Side-chain replacements in a minibinder against an Asgard Roadblock/LAMTOR2 protein

A leucine on a target loop sat at the heart of this site, with side chains from the binder's N-terminal loop and two of its helices gathered around it. The target was a Roadblock/LAMTOR2 domain-containing protein from the Asgard group, and the binder a 64-residue minibinder. All structures and binding effects here were predicted by computation, and none was measured.

Target sequence: MDYSVEREKKRVAAMFDPSFEELQGKLRQIMEEASALAAGIRAWMLLSKEGLPISSAVPQGLEEAEIAAMAASILGVADLAAERMDQGILEEILMTNEKGLMIMKSAGEKAILVLAASKGMKTGLLVYAANTAAEKIAPLL

Starting binder: DKKSLIGRFSDESIIKIFRVYAKFWKDGIKEGLPEPIINVVKKQYLKYKKELKKRGVYYLAFLN

Predicted structure:
Amino acid sequence: MDYSVEREKKRVAAMFDPSFEELQGKLRQIMEEASALAAGIRAWMLLSKEGLPISSAVPQGLEEAEIAAMAASILGVADLAAERMDQGILEEILMTNEKGLMIMKSAGEKAILVLAASKGMKTGLLVYAANTAAEKIAPLL
Amino acid sequence: DKKSLIGRFSDESIIKIFRVYAKFWKDGIKEGLPEPIINVVKKQYLKYKKELKKRGVYYLAFLN
Repeated sequence: MDYSVEREKKRVAAMFDPSFEELQGKLRQIMEEASALAAGIRAWMLLSKEGLPISSAVPQGLEEAEIAAMAASILGVADLAAERMDQGILEEILMTNEKGLMIMKSAGEKAILVLAASKGMKTGLLVYAANTAAEKIAPLL
Repeated sequence: DKKSLIGRFSDESIIKIFRVYAKFWKDGIKEGLPEPIINVVKKQYLKYKKELKKRGVYYLAFLN
């Protein structure tokens, strides 16, 4: 038996998951369609509930892992606040900022979608785009 | 955990996110953030520490 060949095959499989890469491609396509639906979307990230980046389109110079960790931390504090105030399970966070809008929304039980949009975008359109994208993403995970 | 995707991510990805949470925790303590906020970050740090130990690669998070 070729002992080193078996270990290398196991290492390659552990380093690369082709089905996960295909999933990431499908998720990117969904987000590109959502961006076309709502032209003011400037950035997006899909992260796992654990705070790991699955796929994103963020401005150059931003670290994907840091953005994912920041989003997960915000969600964790929001979960705590909702629980302490007896508001039930957190569904989404909408942030209104000087230069834009952001939404963080669950995409099924396994992932969270983050969108950042320009200031001129209507809140209702952003929520609609996020809901539509989340509905398409959830069954794929 | 059937709700978790953590097993789908490479060792490199887990090491990167672990280092980010370690930094956030250290910075949060230094800046005197409220304990409930620090605990959210600490919980994530401990989760990824446990995952790296489970994978046998925790030591790699400390190599330069």

That leucine, target L52, shared its loop with E50 and P53. Nearby lay target F20 and a helical face rich in small residues, running from A65 to V77. Each design was made from the running best, initially the starting binder, and compared with it.

1. V40A shortened a valine in binder helix 2 that rested against target G76 and V77. Predicted binding deteriorated. The variant could not be placed reliably on the target, but alanine was probably too short to fill the space over the glycine.

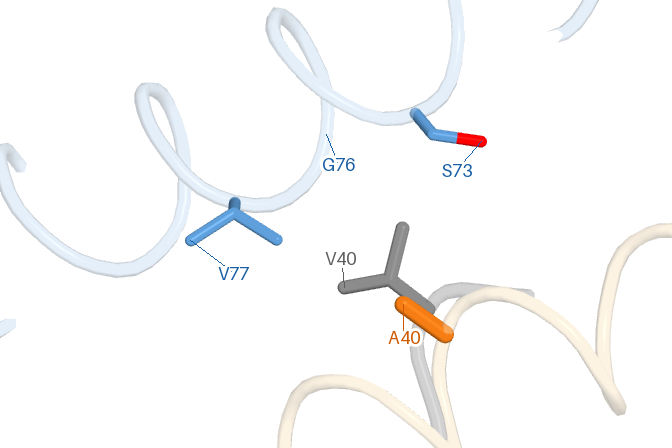
V40A beside target S73, G76 and V77, with the old side chain in gray, the new one in orange and target residues in blue. These views use one predicted model apiece and draw its polar contacts as dashes; only those that persist from model to model count as bonds in the text.

2. Y21I replaced a helix 1 tyrosine that lay on target A69. The variant was predicted to bind the target far worse. No dependable arrangement of the complex emerged, and a short, branched side chain may have lacked the ring's reach and flat surface.

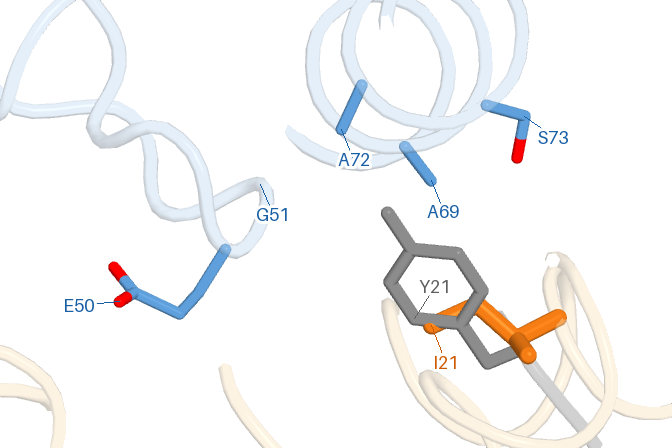
Y21I with target E50, G51, A69, A72 and S73.

3. S13L put leucine in place of a helix 1 serine that only grazed target L52. What it did, basically, was reduce predicted binding. The leucine met target P53 and binder K16 formed a salt bridge with target E63, but binder L5 shifted its contacts, K3 left target E109, and S4 lost its hydrogen bond to target E50. Disturbing the binder's loop apparently outweighed the gains.

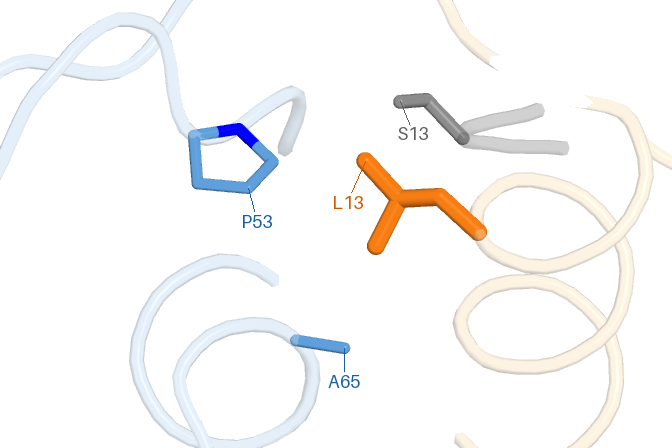
S13L near target P53 and A65.

4. L5D placed an acid in the binder's loop, where leucine had nestled against target S48 and K110. Modelled binding deteriorated sharply, and the binder's position became uncertain. The nearby lysine might suggest a salt bridge, but leucine was probably using its hydrocarbon stem, which aspartate would cover poorly.

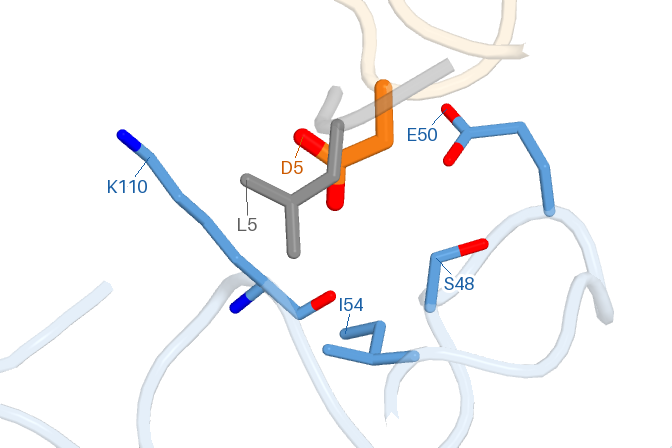
L5D among target S48, E50, I54 and K110.

5. I17K swapped lysine for a helix 1 isoleucine that touched target L52, A65 and A69. This variant was expected to bind far worse. It gave no trustworthy complex, plausibly because a charge among those nonpolar residues would lose its water without finding a partner.

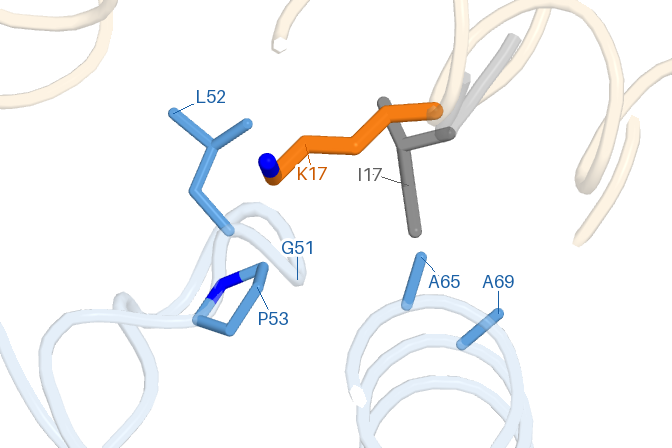
I17K with target L52, P53, A65 and A69.

6. Q44G removed a helix 2 side chain that hydrogen-bonded to the backbone of target E50. The computed effect was to reduce binding, with no clear placement of the binder. Glycine could not make that bond and may also have loosened the helix.

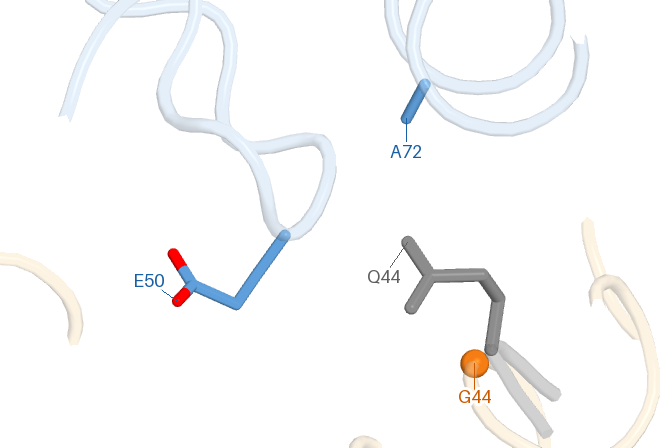
Q44G near target E50 and A72.

7. R8K changed a binder loop arginine that formed a salt bridge with target D17 and leaned on target F20. Predicted binding remained comparable. Lysine only brushed D17, suggesting that the arginine's contacts were dispensable in this background. The replacement was not kept.

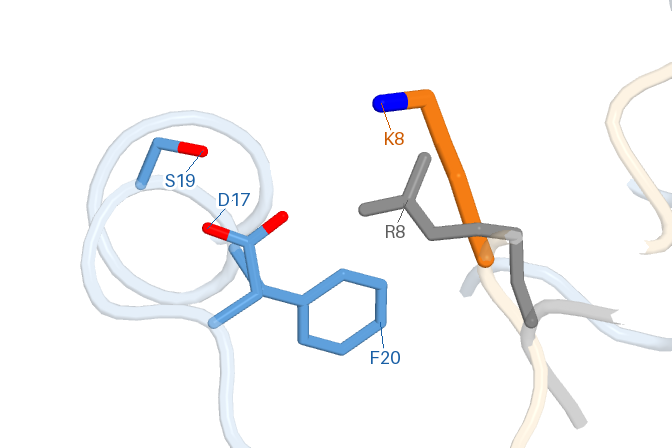
R8K beside target D17, S19 and F20.

8. R8N exchanged the same arginine, the partner of target D17 and F20, for a short, neutral amide. The variant was predicted to bind about as well. Asparagine still touched F20 without the salt bridge, again implying that the charge added little here. The running best kept its arginine.

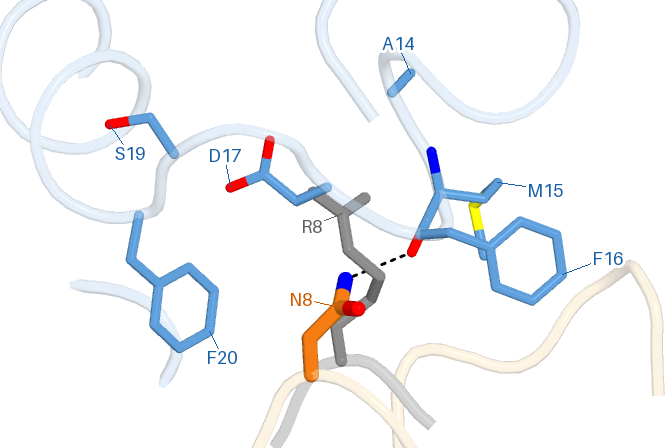
R8N with target F16, D17, S19 and F20.

9. R8F put an aromatic ring where the arginine had met target D17 and F20. Its effect was to reduce modelled binding. No reliable complex showed whether the rings met. Since lysine and asparagine had been tolerated, this loop position seemed to prefer a polar side chain.

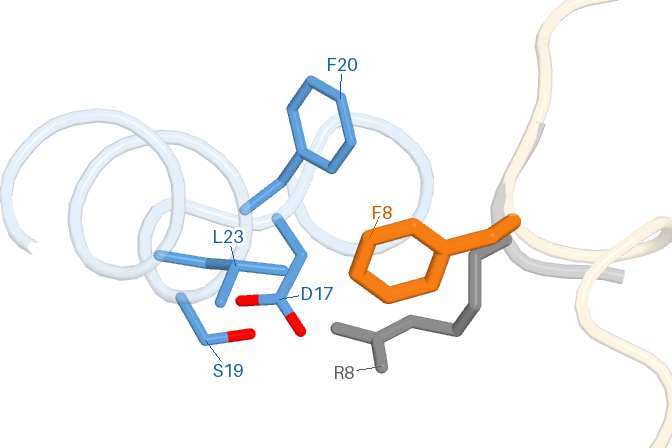
R8F near target D17, S19, F20 and L23.

10. K3N replaced a binder loop lysine that lay against target E109. Computed binding improved, and this design became the running best. Asparagine touched the same glutamate, so the contacts did not explain the gain, though it may have suited the loop's shape better.

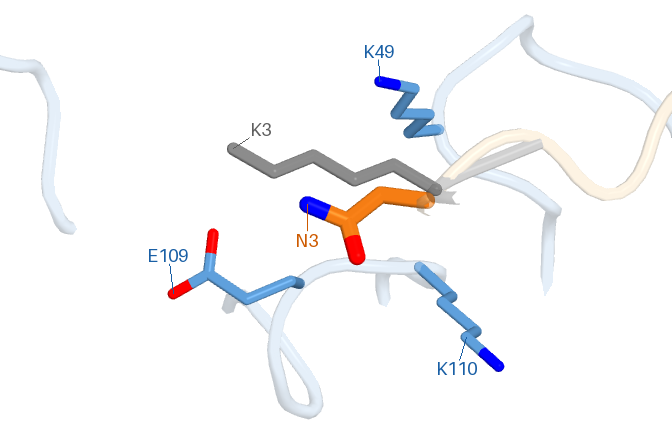
K3N with target K49, E109 and K110.

11. I17F enlarged the helix 1 residue seated among target L52, A65 and A69. The variant was predicted to bind much worse. The ring reached target P53 and A68 but left A69, while binder V20 came off target A65 and A69 and binder Q44 lost its bond to the target E50 backbone. The extra bulk probably propped the surfaces apart.

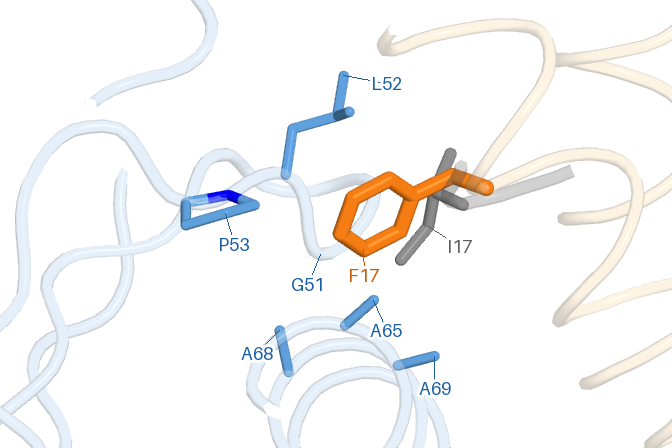
I17F among target L52, P53, A65, A68 and A69.

12. V40T exchanged a methyl for a hydroxyl on the helix 2 valine covering target G76 and V77. What this did was reduce expected binding. Threonine kept both contacts, although binder R8 and F9 lost some around target D17, S19 and F20. Taken with V40A, this suggested that the spot needed both valine's size and its nonpolar character.

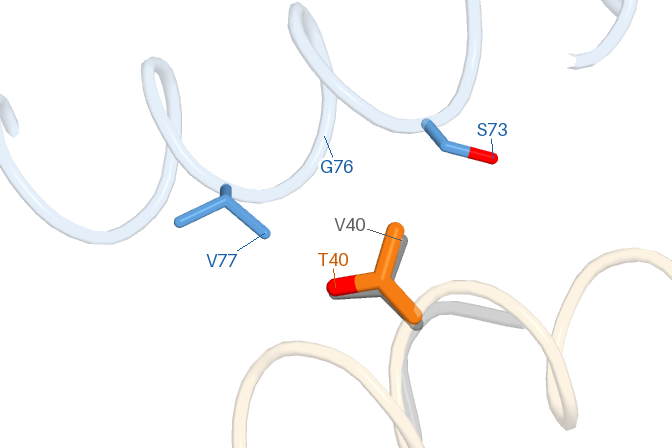
V40T beside target S73, G76 and V77.

13. V20A trimmed a helix 1 valine in contact with target A65, E66 and A69. Modelled binding remained comparable, and the valine stayed. Alanine still reached A65 and E66, while the binder's loop traded some contacts for others. Valine's additional contact with A69 seemed to matter little.

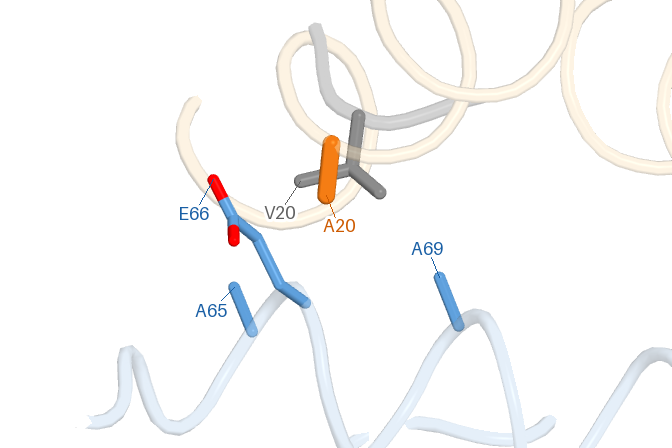
V20A with target A65, E66 and A69.

14. I17V took one carbon from the isoleucine lying against target L52, A65 and A69. The variant was computed to bind better, and V17 joined N3 in the running best. Valine retained L52 and A65, binder Y21 gained a hydrogen bond to the target E50 backbone, and binder R8 picked up a salt bridge to target D17 and a side-chain bond to S19. Binder F9 lost touch with target D17 and S48. A smaller nonpolar residue may have let helix 1 settle more comfortably.

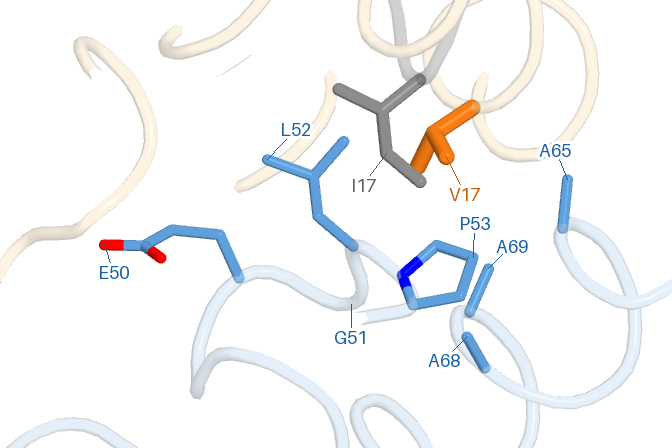
I17V among target E50, L52, P53, A65 and A69.

15. D1W replaced the binder's first residue, which had a salt bridge with target K49 but sat near the like charge of target E50. Predicted binding deteriorated. Tryptophan lay on E50, binder N3 left target E109, binder I6 left target L52, and the bond to the E50 backbone passed from binder Y21 to Q44. Relieving the repulsion apparently did not repay the lost salt bridge and loop contacts.

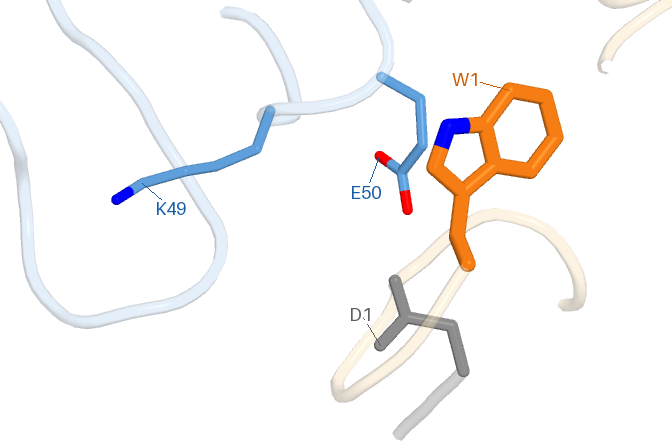
D1W beside target K49 and E50.

16. I6K introduced a charge at a binder loop isoleucine that rested on target L52. This variant was expected to bind far worse. Lysine still touched L52, and binder Q44 again took over from Y21 at the target E50 backbone. Those modest shifts hardly explained so large a drop, but holding a charge against leucine was a likely cost.

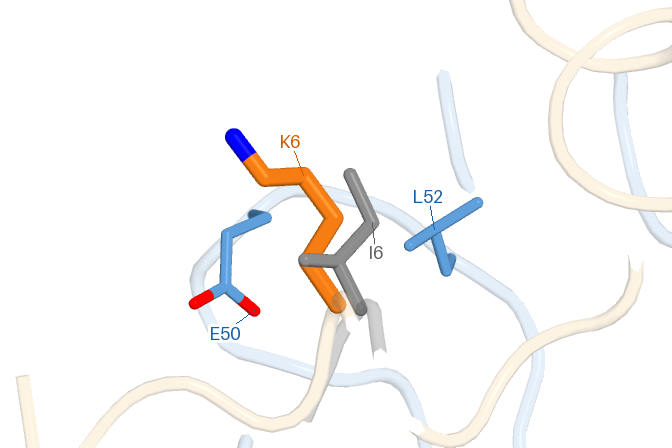
I6K with target E50 and L52.

17. R8N was now made in the binder carrying N3 and V17, where the arginine paired with target D17, hydrogen-bonded to S19 and touched F20. Here it reduced predicted binding. Asparagine made no lasting target contact, and binder F9 lost target F20. The same replacement had been neutral in design 8, so the arginine's value seemed to depend on the surrounding sequence.

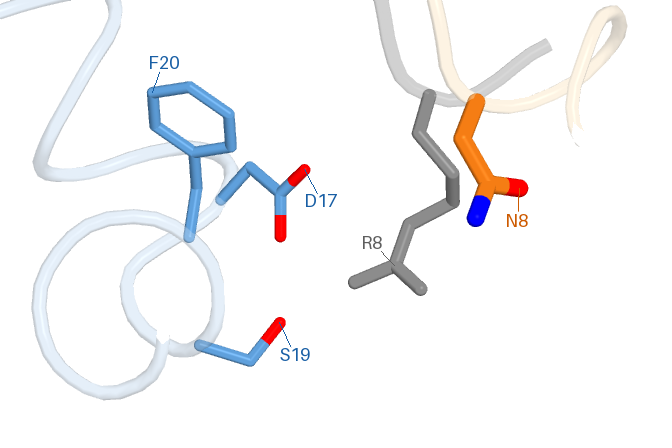
R8N near target D17, S19 and F20.

18. Y48H changed a helix 2 tyrosine that lay against target E50 and L52 and hydrogen-bonded to the E50 backbone. Computed binding improved greatly, and H48 was carried forward. Histidine touched only E50, but binder Q44 gained a hydrogen bond to the backbone of target K49, and binder F9 regained target S48. The smaller ring may have given its neighbours room to fit around the target loop.

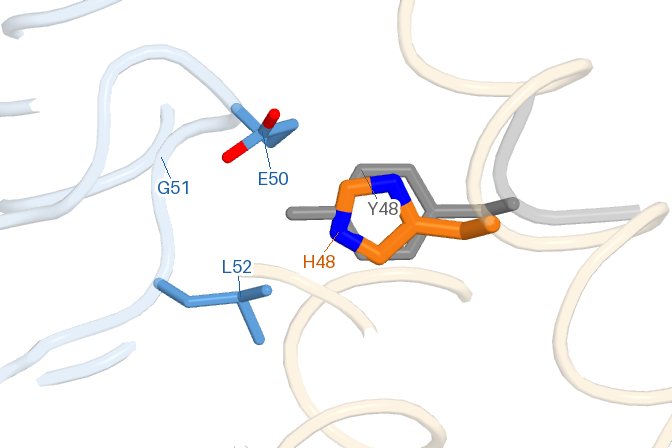
Y48H beside target E50, G51 and L52.

19. Q44V replaced the helix 2 glutamine that now bonded to the target K49 backbone and touched target E50. The variant was predicted to bind worse. Valine kept the E50 contact but could not form the bond. As with Q44G, the likely loss was a polar group able to reach the target's backbone.

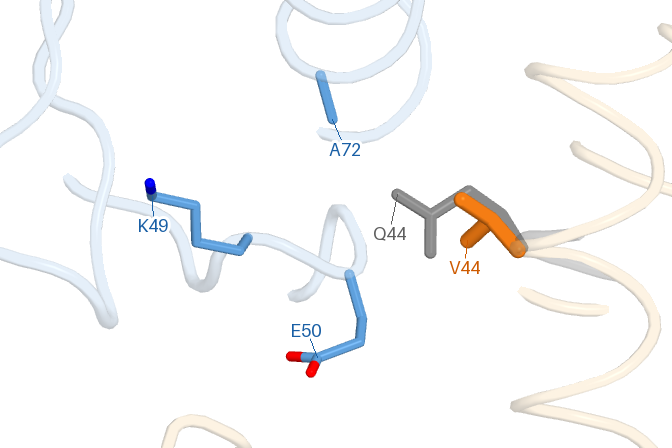
Q44V with target K49, E50 and A72.

The best design overall carried K3N, I17V and Y48H. It was predicted to bind far better than the start, and its interface was modelled with confidence.

Final binder: DKNSLIGRFSDESIIKVFRVYAKFWKDGIKEGLPEPIINVVKKQYLKHKKELKKRGVYYLAFLN

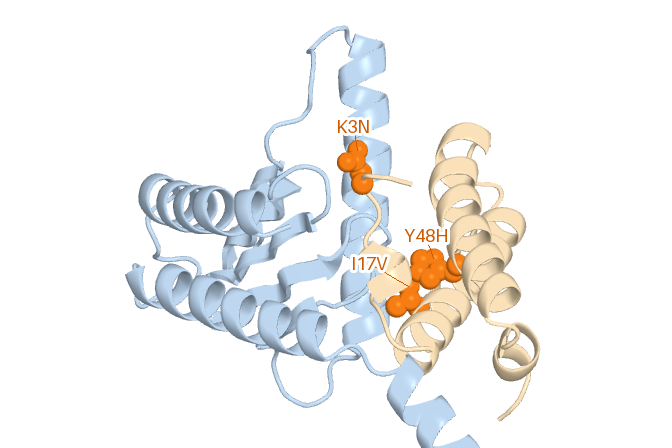
The whole final complex, with the target in pale blue, the binder in pale orange and the side chains that differ from the start as orange spheres.

The predictions favored a close-fitting nonpolar cover over target L52 and its surroundings, supplied by binder L5, I6, F9, I14 and V17, although F9 and I14 were never varied. Position 17 did best with valine, the smallest residue tried there. Along the target helix, they favored tyrosine at binder position 21 and valine at 40, while position 20 tolerated alanine.

Among the binder's polar positions, the predictions favored aspartate at 1, asparagine at 3 beside target E109, arginine at 8 once N3 and V17 were present, glutamine at 44 to reach the target loop's backbone, and histidine at 48 against target E50. They weighed most heavily against the charges tried at binder positions 5, 6 and 17, a bulky ring at 17, and isoleucine at 21. Larger hydrophobic residues at 1 and 13, or phenylalanine at 8, also lowered predicted binding, so extra nonpolar surface appeared to be no substitute for fit.